Interviewer: The target is a bacterial 3-keto-disaccharide hydrolase domain-containing protein: MLLKSLTLRFYALSLGIMVANSLAAADNDGYTAIFNGKNMEGWKFFFDPKAPKDIDTSKNCTVKEGAIICSGKPTGFFYTEKSFTNYVLEYEWRFPVGSKPESNSGCLVHMQEPFNKNFPRSLEPQGRYLNHGKIFPIGLGKEEYSNLKFDQELLTKQLKPMGEWSKTEVTCQADGLVKVKVNGVQVSECQSVLKSGPIGFQSEQSEVHFRNIRLKQLP

The starting nanobody, numbered sequentially along its chain, is: QVQLVESGGGMVQPGGSLRLSCAASGFTSGVYYSSWVRRAPGKGPEWVSTIESVWDDTSYAESVEGRFTISRDNAKNTLYLQMNSLKPEDTALYYCAKPLHGENFGGDAYWGQGTQVTVSS

A model of the two together, with the target as the first chain:
Amino acid sequence: MLLKSLTLRFYALSLGIMVANSLAAADNDGYTAIFNGKNMEGWKFFFDPKAPKDIDTSKNCTVKEGAIICSGKPTGFFYTEKSFTNYVLEYEWRFPVGSKPESNSGCLVHMQEPFNKNFPRSLEPQGRYLNHGKIFPIGLGKEEYSNLKFDQELLTKQLKPMGEWSKTEVTCQADGLVKVKVNGVQVSECQSVLKSGPIGFQSEQSEVHFRNIRLKQLP
Amino acid sequence: QVQLVESGGGMVQPGGSLRLSCAASGFTSGVYYSSWVRRAPGKGPEWVSTIESVWDDTSYAESVEGRFTISRDNAKNTLYLQMNSLKPEDTALYYCAKPLHGENFGGDAYWGQGTQVTVSS
């Protein structure tokens, strides 16, 4: 009885080590997953305080088949508790088949407290389908940012049909430079006085899906 | 307190023009969208046009595109709607509104009392 139990323990340890080695492959490219692919554990939420009180917000962002599915009703955002600086954020996004071209979402970087309204002071690489990655300096005066650029023609060439996944990379340098690539092509940049903060994702009246949210610290 | 006050409405013949103004006061930092919304007799609110203050991007409802022009004067904190080639179906109470983000007016919009536009022969 005891020898069979001991043999099973060694076998399970060997299997556990193999699984751990598979997970360590993600560290080889320097990226760490900040979404676990299974649930919203580790994420905080904000929902529009003027939303109807009978709305069940527990179903606003659900996880299905490795993707976060956000209804956009009510408007809100989910965000990290931890602050980040000097990184590359990578995520995949799509709007469902049949979505209108005006469909909207967003990414928020360098979010600043308080988180008591729909759009906190931050930089928003916008998630509106037609101009994805266009940076909005939310709650910043004109003296607080510079070199605000967006190339609509380049973005339009990178847009995929509704239902198809696209990849966005947001580079946030320690000096406050923010750059956005969509499907491998840089479409926007902004120099900001904001240099650190939580990372968030918003949904606004349109269903939007997110997956593969990963972060790489820059040297 | 947040306040939006519309003006410039009136009666005009079909094919005529009007310019609406909206004076804004009491708004805090972080509100950067401005919109016009109209309510025709017996109808619900209809979005007309939006401008945002960072990129000066504009958008229009199909029913007014090419005839109406939204603009703003940041120094005067004033929103404008230039309405050309007016039609009887443009008859409505016109509101300026400031939704917090996006194009939806169902949530966090602030708006004024409205100004009447009447297009008739």

Designer: Every structure and every effect on binding described here is a computed prediction, not a measurement.

Interviewer: What do S53E in the binder's CDR2 and D108N in its CDR3 do?

Designer: Predicted affinity is about the same. Position 53 has no lasting contact as serine or glutamate, and removing the charge at 108 accompanies the loss of only a faint contact with target K50. The binder shifts, and the starting design remains the parent.

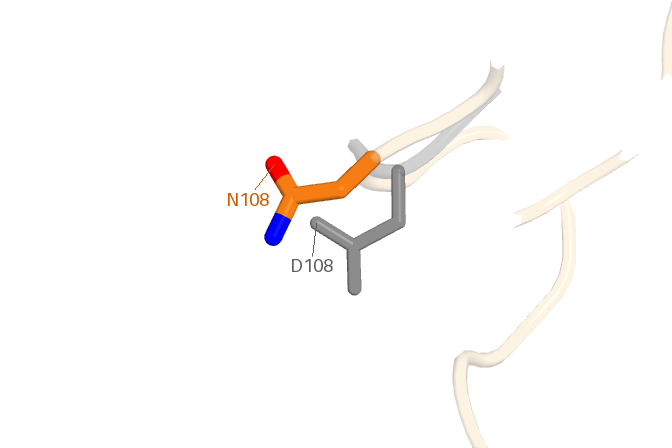
Close-up of D108N, with the old side chain gray and the new one orange; target residues, blue in other close-ups, are too distant to appear. In every panel, a dashed line is a polar contact in that particular model; the text counts only contacts that most of the models share.

Interviewer: What about E52L in CDR2?

Designer: This candidate is predicted to bind worse. Binder E52 rests against target F136, and with leucine there is no reliable placement of the binder. Leucine might seem a natural partner for an aromatic ring, so I infer that glutamate's polar end or its shape matters here. E52 stays.

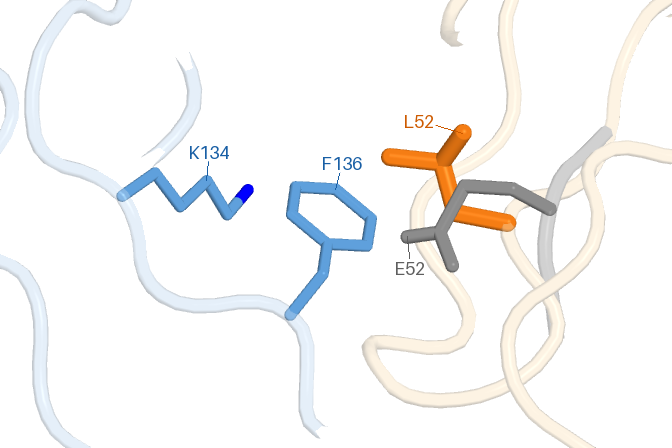
E52L with target K134 and F136.

Interviewer: And G30Y in CDR1 with E103H in CDR3?

Designer: The predicted effect is neutral. Tyrosine lies against target G139, which glycine only grazed, and histidine reaches target F119, where glutamate had no regular partner. The binder also moves. These added contacts bring no net benefit, so neither substitution is kept.

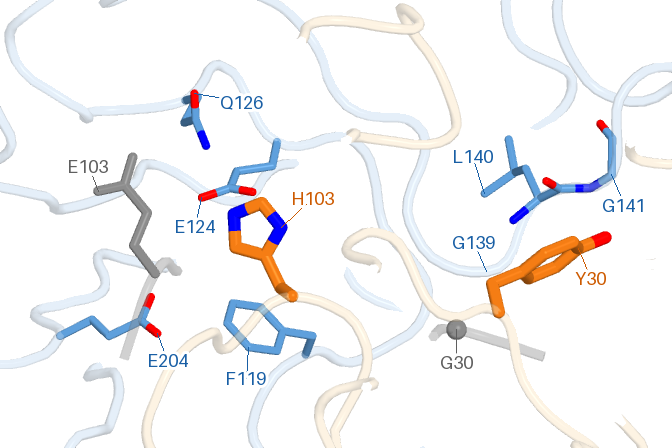
E103H and G30Y, with target residues including F119, G139 and L140.

Interviewer: How do H101K and D108L, both in CDR3, fare?

Designer: Predicted affinity rises, and this candidate becomes the parent. The pose shifts, but position 101 has no stable contact before or after, and 108 gives up its marginal one with target K50. The contacts don't explain the gain, and I can't assign it to either substitution.

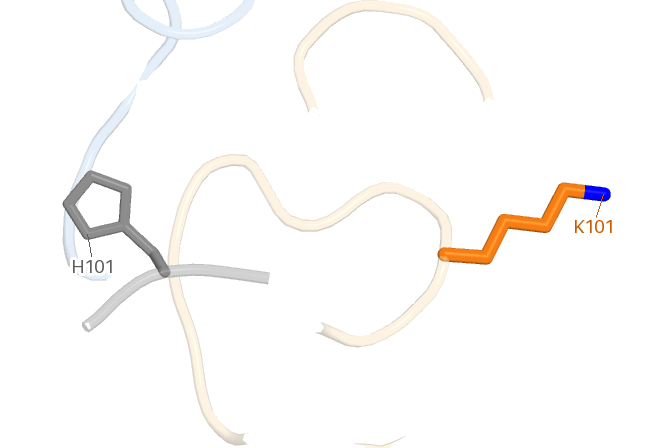
H101K, with no target residue near enough to be drawn.

Interviewer: With those carried forward, what does L100E in CDR3 do?

Designer: It leaves predicted affinity essentially unchanged. Neither leucine nor glutamate engages the target, which may be why such different side chains are tolerated. The binder adjusts so that its N104 meets target F119, but the parent stands.

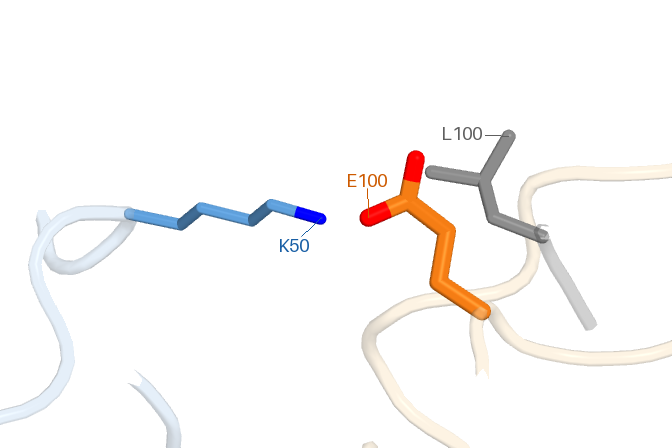
L100E with target K50.

Interviewer: What about N104M, in the same loop?

Designer: It is predicted to bind about as well as the parent. Asparagine has no consistent partner, while the longer, nonpolar methionine reaches target I138 in a shifted pose. That hydrophobic contact is apparently not enough, and the substitution is dropped.

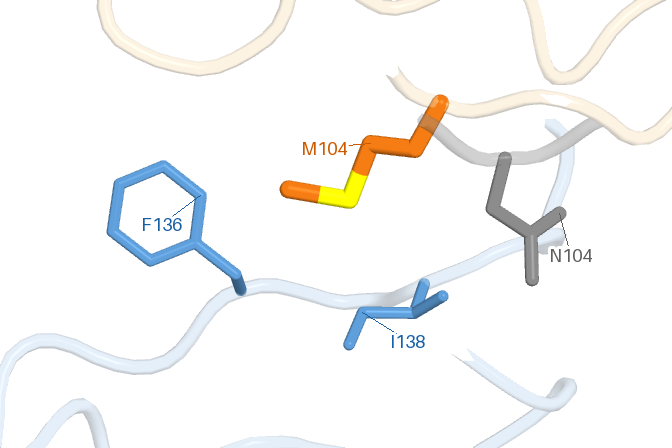
N104M with target F136 and I138.

Interviewer: What happens with W55M in CDR2 and F105Y in CDR3?

Designer: Predicted affinity falls sharply. In the parent, W55 spreads over target K134, F136, L148, K149 and F150 and hydrogen-bonds to the backbone of target I135, while F105 sits against target F119. The candidate has no dependable pose. Methionine lacks tryptophan's broad ring and its hydrogen-bond donor, a plausible cause, although F105Y could contribute. Neither is kept.

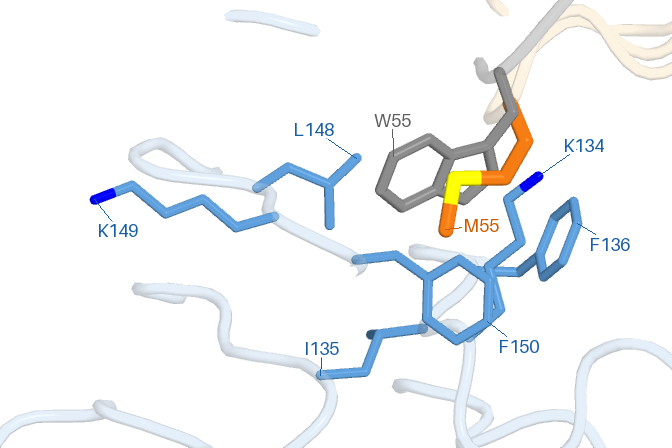
W55M with target K134, I135, F136, L148, K149 and F150.

Interviewer: And E52R?

Designer: The predicted effect is strongly negative, so the parent keeps E52. Glutamate lies against target F136, whereas the longer, positively charged arginine leaves the binder without a convincing position. Since leucine also does poorly, the site seems to prefer glutamate's particular size and charge.

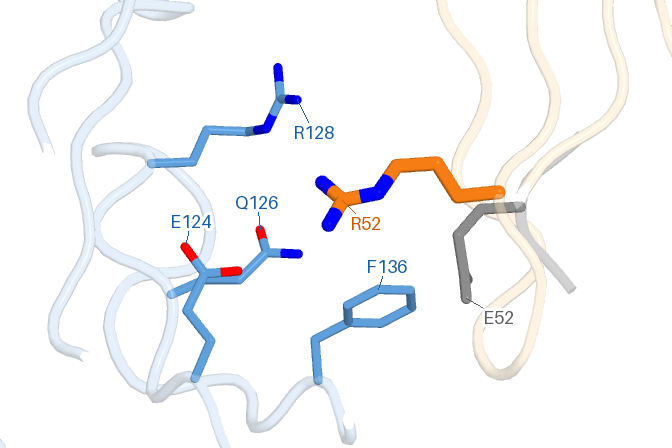
E52R with target E124, Q126, R128 and F136.

Interviewer: How does N104I compare with the parent?

Designer: Predicted affinity is higher, making this the new parent. Where asparagine had no steady partner, isoleucine nestles against both F119 and I138 of the target. Methionine reached only I138, so in this background the branched side chain may be better shaped to bridge the two hydrophobic residues.

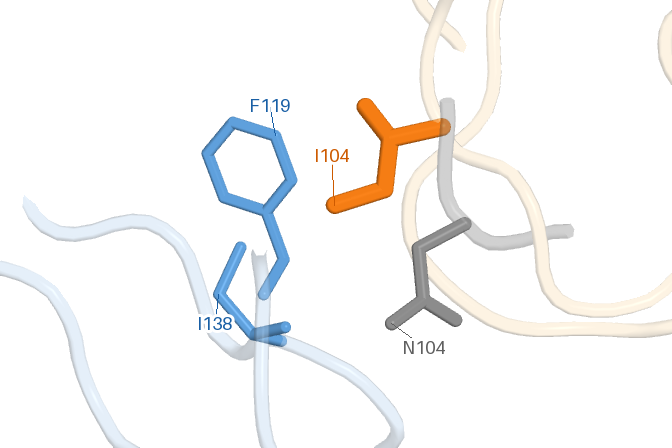
N104I with target F119 and I138.

Interviewer: What does G30Y do by itself on this parent?

Designer: It is predicted to bind much worse and is set aside. Glycine only brushes target L140, while tyrosine presses on target F136 and I138 with the binder in a different pose. The ring may draw the binder out of a better arrangement. That would depend on context, because G30Y with E103H was neutral in the starting design.

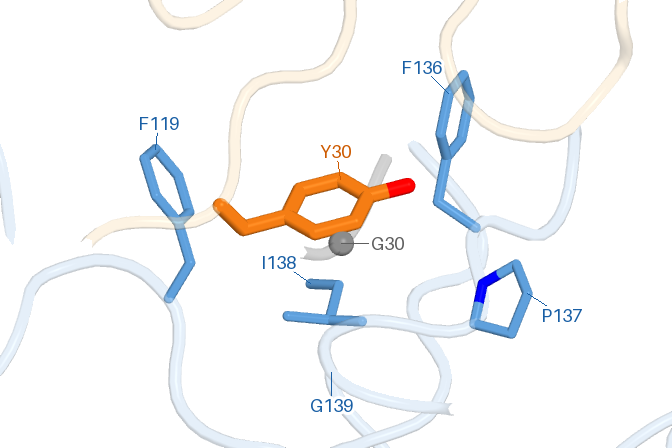
G30Y with target F119, F136, P137, I138 and G139.

Interviewer: What about G30V and V31Y in CDR1, plus V54F in CDR2?

Designer: Predicted affinity is far lower, and the parent is unchanged. Its V31 fits against target F136, P137 and I138, its V54 meets P137, and its G30 skims L140. The candidate cannot be placed with confidence. Every substitution adds bulk, so crowding is a reasonable guess, but none is isolated.

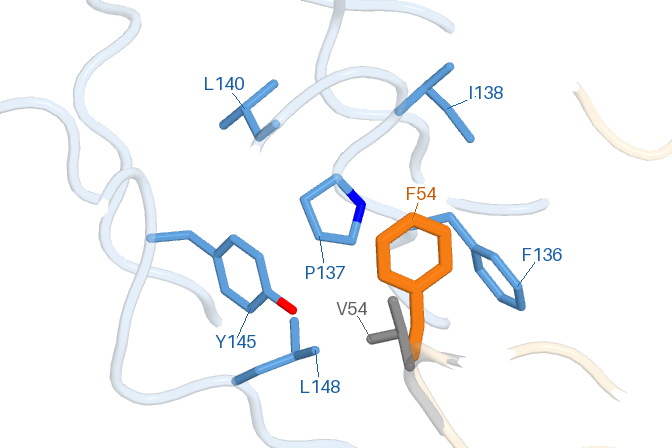
V54F with target residues including P137, Y145 and L148.

Interviewer: And V31M, E103W and I104M together?

Designer: The predicted effect is large and negative. As the binder shifts, position 31 leaves the target's F136 to I138 stretch, and 104 leaves target F119 and I138. Position 103 trades a salt bridge with target K50 for tryptophan contact with target R128. Any of these losses could matter, and nothing carries forward.

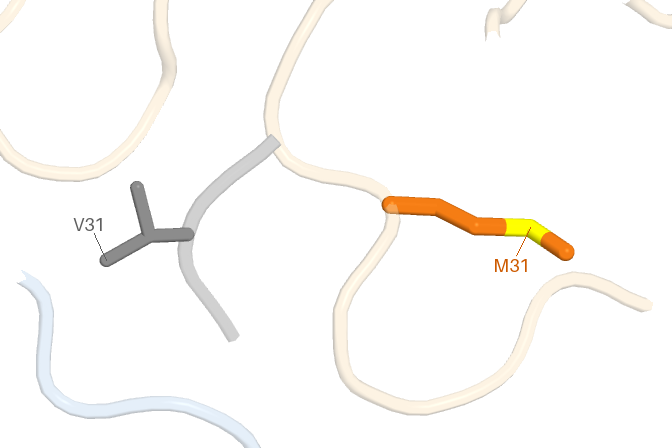
V31M, with no target residue close enough to show.

Interviewer: What comes of S29G, W55Y and G102D, one in each CDR?

Designer: Predicted affinity drops steeply, so the parent stays. Tyrosine preserves the hydrogen bond to target I135 and most of tryptophan's contacts, though not target K149. Position 29 loses a light touch on target G141, while 102 goes from grazing target K117 to resting on it and F119.

In the shifted pose, binder Y32 meets target I138 and hydrogen-bonds to its backbone, but binder V31 loses its hydrophobic contacts and binder E103 approaches the like-charged target D48. Those costs may outweigh the gains, and W55Y alone can't be blamed.

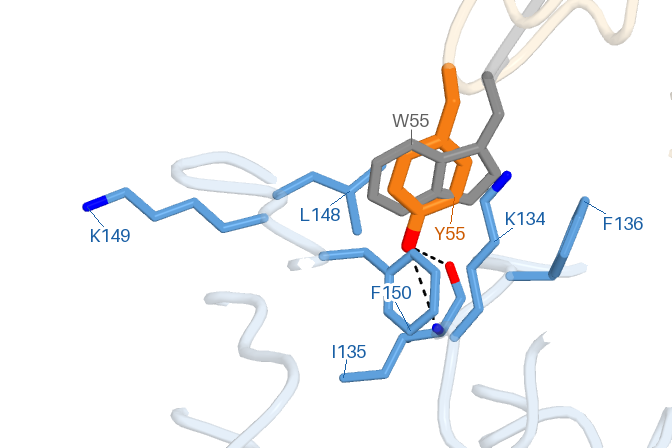
W55Y with target residues including K134, I135, F136 and K149.

Interviewer: How about G30L with W55V?

Designer: That candidate is predicted to bind far worse and isn't retained. No trustworthy pose emerges. Valine can neither cover the target strands as tryptophan does nor donate its hydrogen bond to target I135. That may be the reason, though leucine also adds bulk where glycine skimmed target L140.

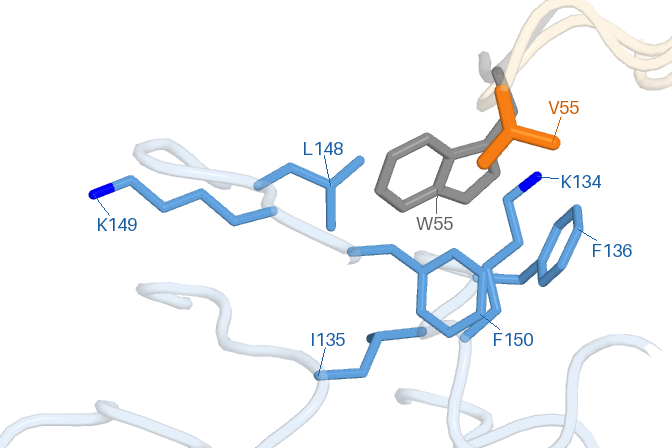
W55V with target residues including I135, F136, L148 and F150.

Interviewer: What do G30A, E52I and I104Y do?

Designer: They lower predicted affinity greatly, and the parent holds. The binder sits differently, with position 30 grazing target K142 instead of L140, and position 52 off target F136. Tyrosine 104 keeps target I138, exchanges F119 for P120 and G139, and hydrogen-bonds to the backbone of target R121. The result agrees with the other E52 replacements, without proving that E52I is responsible.

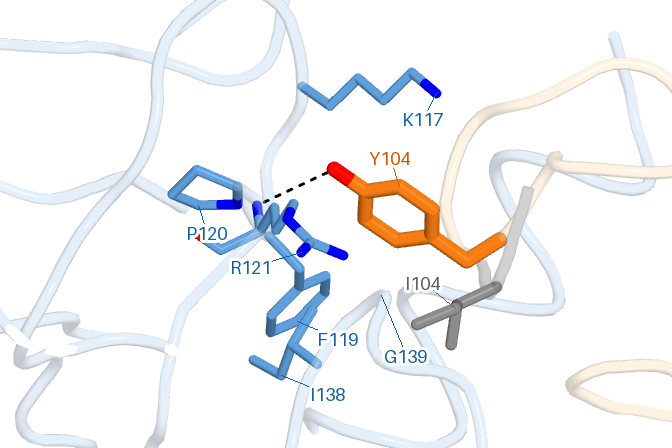
I104Y with target K117, F119, P120, R121, I138 and G139.

Interviewer: And S29P in CDR1, with P99A and I104S in CDR3?

Designer: The predicted effect is positive, and this candidate takes over as parent. Proline settles against target G141, which serine only brushed. Position 99 has no regular contact either way. Serine 104 gives up target F119 and I138 and just reaches target K50, while binder K101 gains a salt bridge with target E124 and contact with target F136. CDR3 may be rearranging to put the lysine to use, but no single substitution can take the credit.

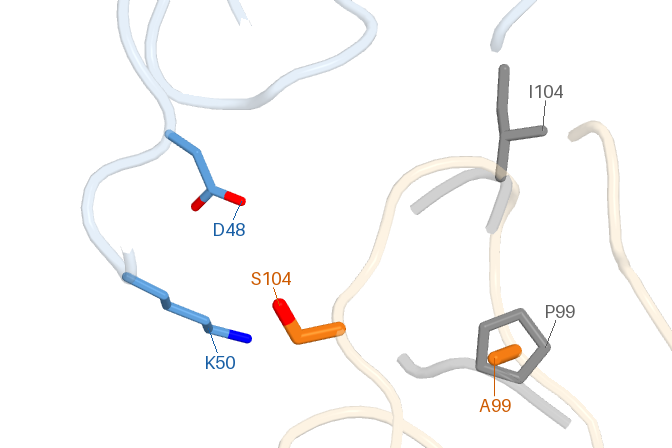
I104S and P99A with target D48 and K50.

Interviewer: From there, what about V31F, S104G and L108V?

Designer: Predicted affinity is much lower, so these are not adopted. Phenylalanine keeps target F136 and I138 but loses P137, and binder E52 comes away from target F136. Positions 104 and 108 lose their slight contacts with target K50. The larger ring may disturb the fit around F136, though the CDR3 substitutions could share the blame.

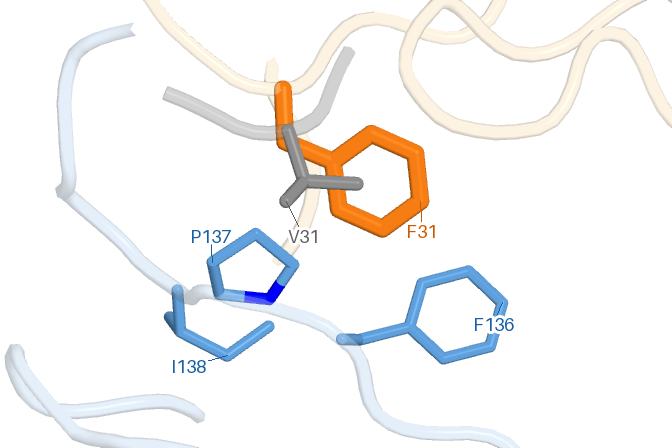
V31F with target F136, P137 and I138.

Interviewer: Which design comes out best overall?

Designer: The one carrying S29P, P99A, H101K, N104S and D108L relative to the start. It is predicted to bind far better than the starting nanobody, with moderate confidence in its modelled interface.

Its sequence is: QVQLVESGGGMVQPGGSLRLSCAASGFTPGVYYSSWVRRAPGKGPEWVSTIESVWDDTSYAESVEGRFTISRDNAKNTLYLQMNSLKPEDTALYYCAKALKGESFGGLAYWGQGTQVTVSS

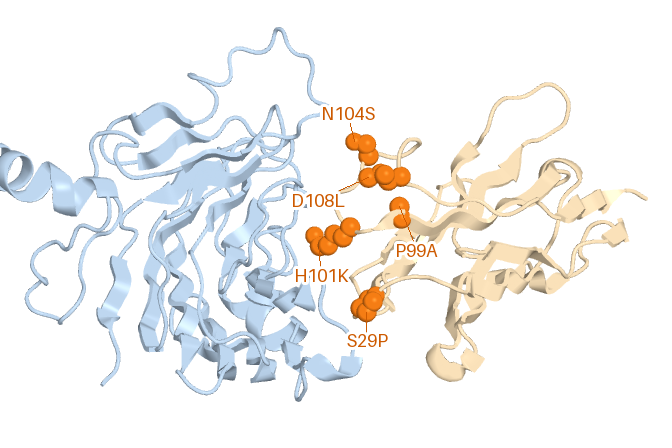
The whole final complex, with the target pale blue, the binder pale orange and the side chains that differ from the start as orange spheres.

Interviewer: So what does this target want from a binder?

Designer: The predictions favor a close fit around target F136, P137 and I138. On the binder, that means compact valines at 31 and 54, glutamate at 52, and tryptophan at 55 to cover the strands and hydrogen-bond to the backbone of target I135. Complementary charges accompany this patch: binder D57 pairs with target K134, and binder K101 pairs with target E124 while lying against target F119, F136 and I138. Binder P29 meets target G141, and the backbone of binder G102 hydrogen-bonds to target N118. Position 104 depends on its surroundings, since isoleucine helps as a lone substitution, yet the best design has serine.

The predictions argue most directly against replacing E52. Candidates that replace W55 or enlarge V31 also fare badly, though always alongside other substitutions, and added bulk at 30 never brings a gain. New contacts are not favored when they come at the expense of the existing fit around target F136.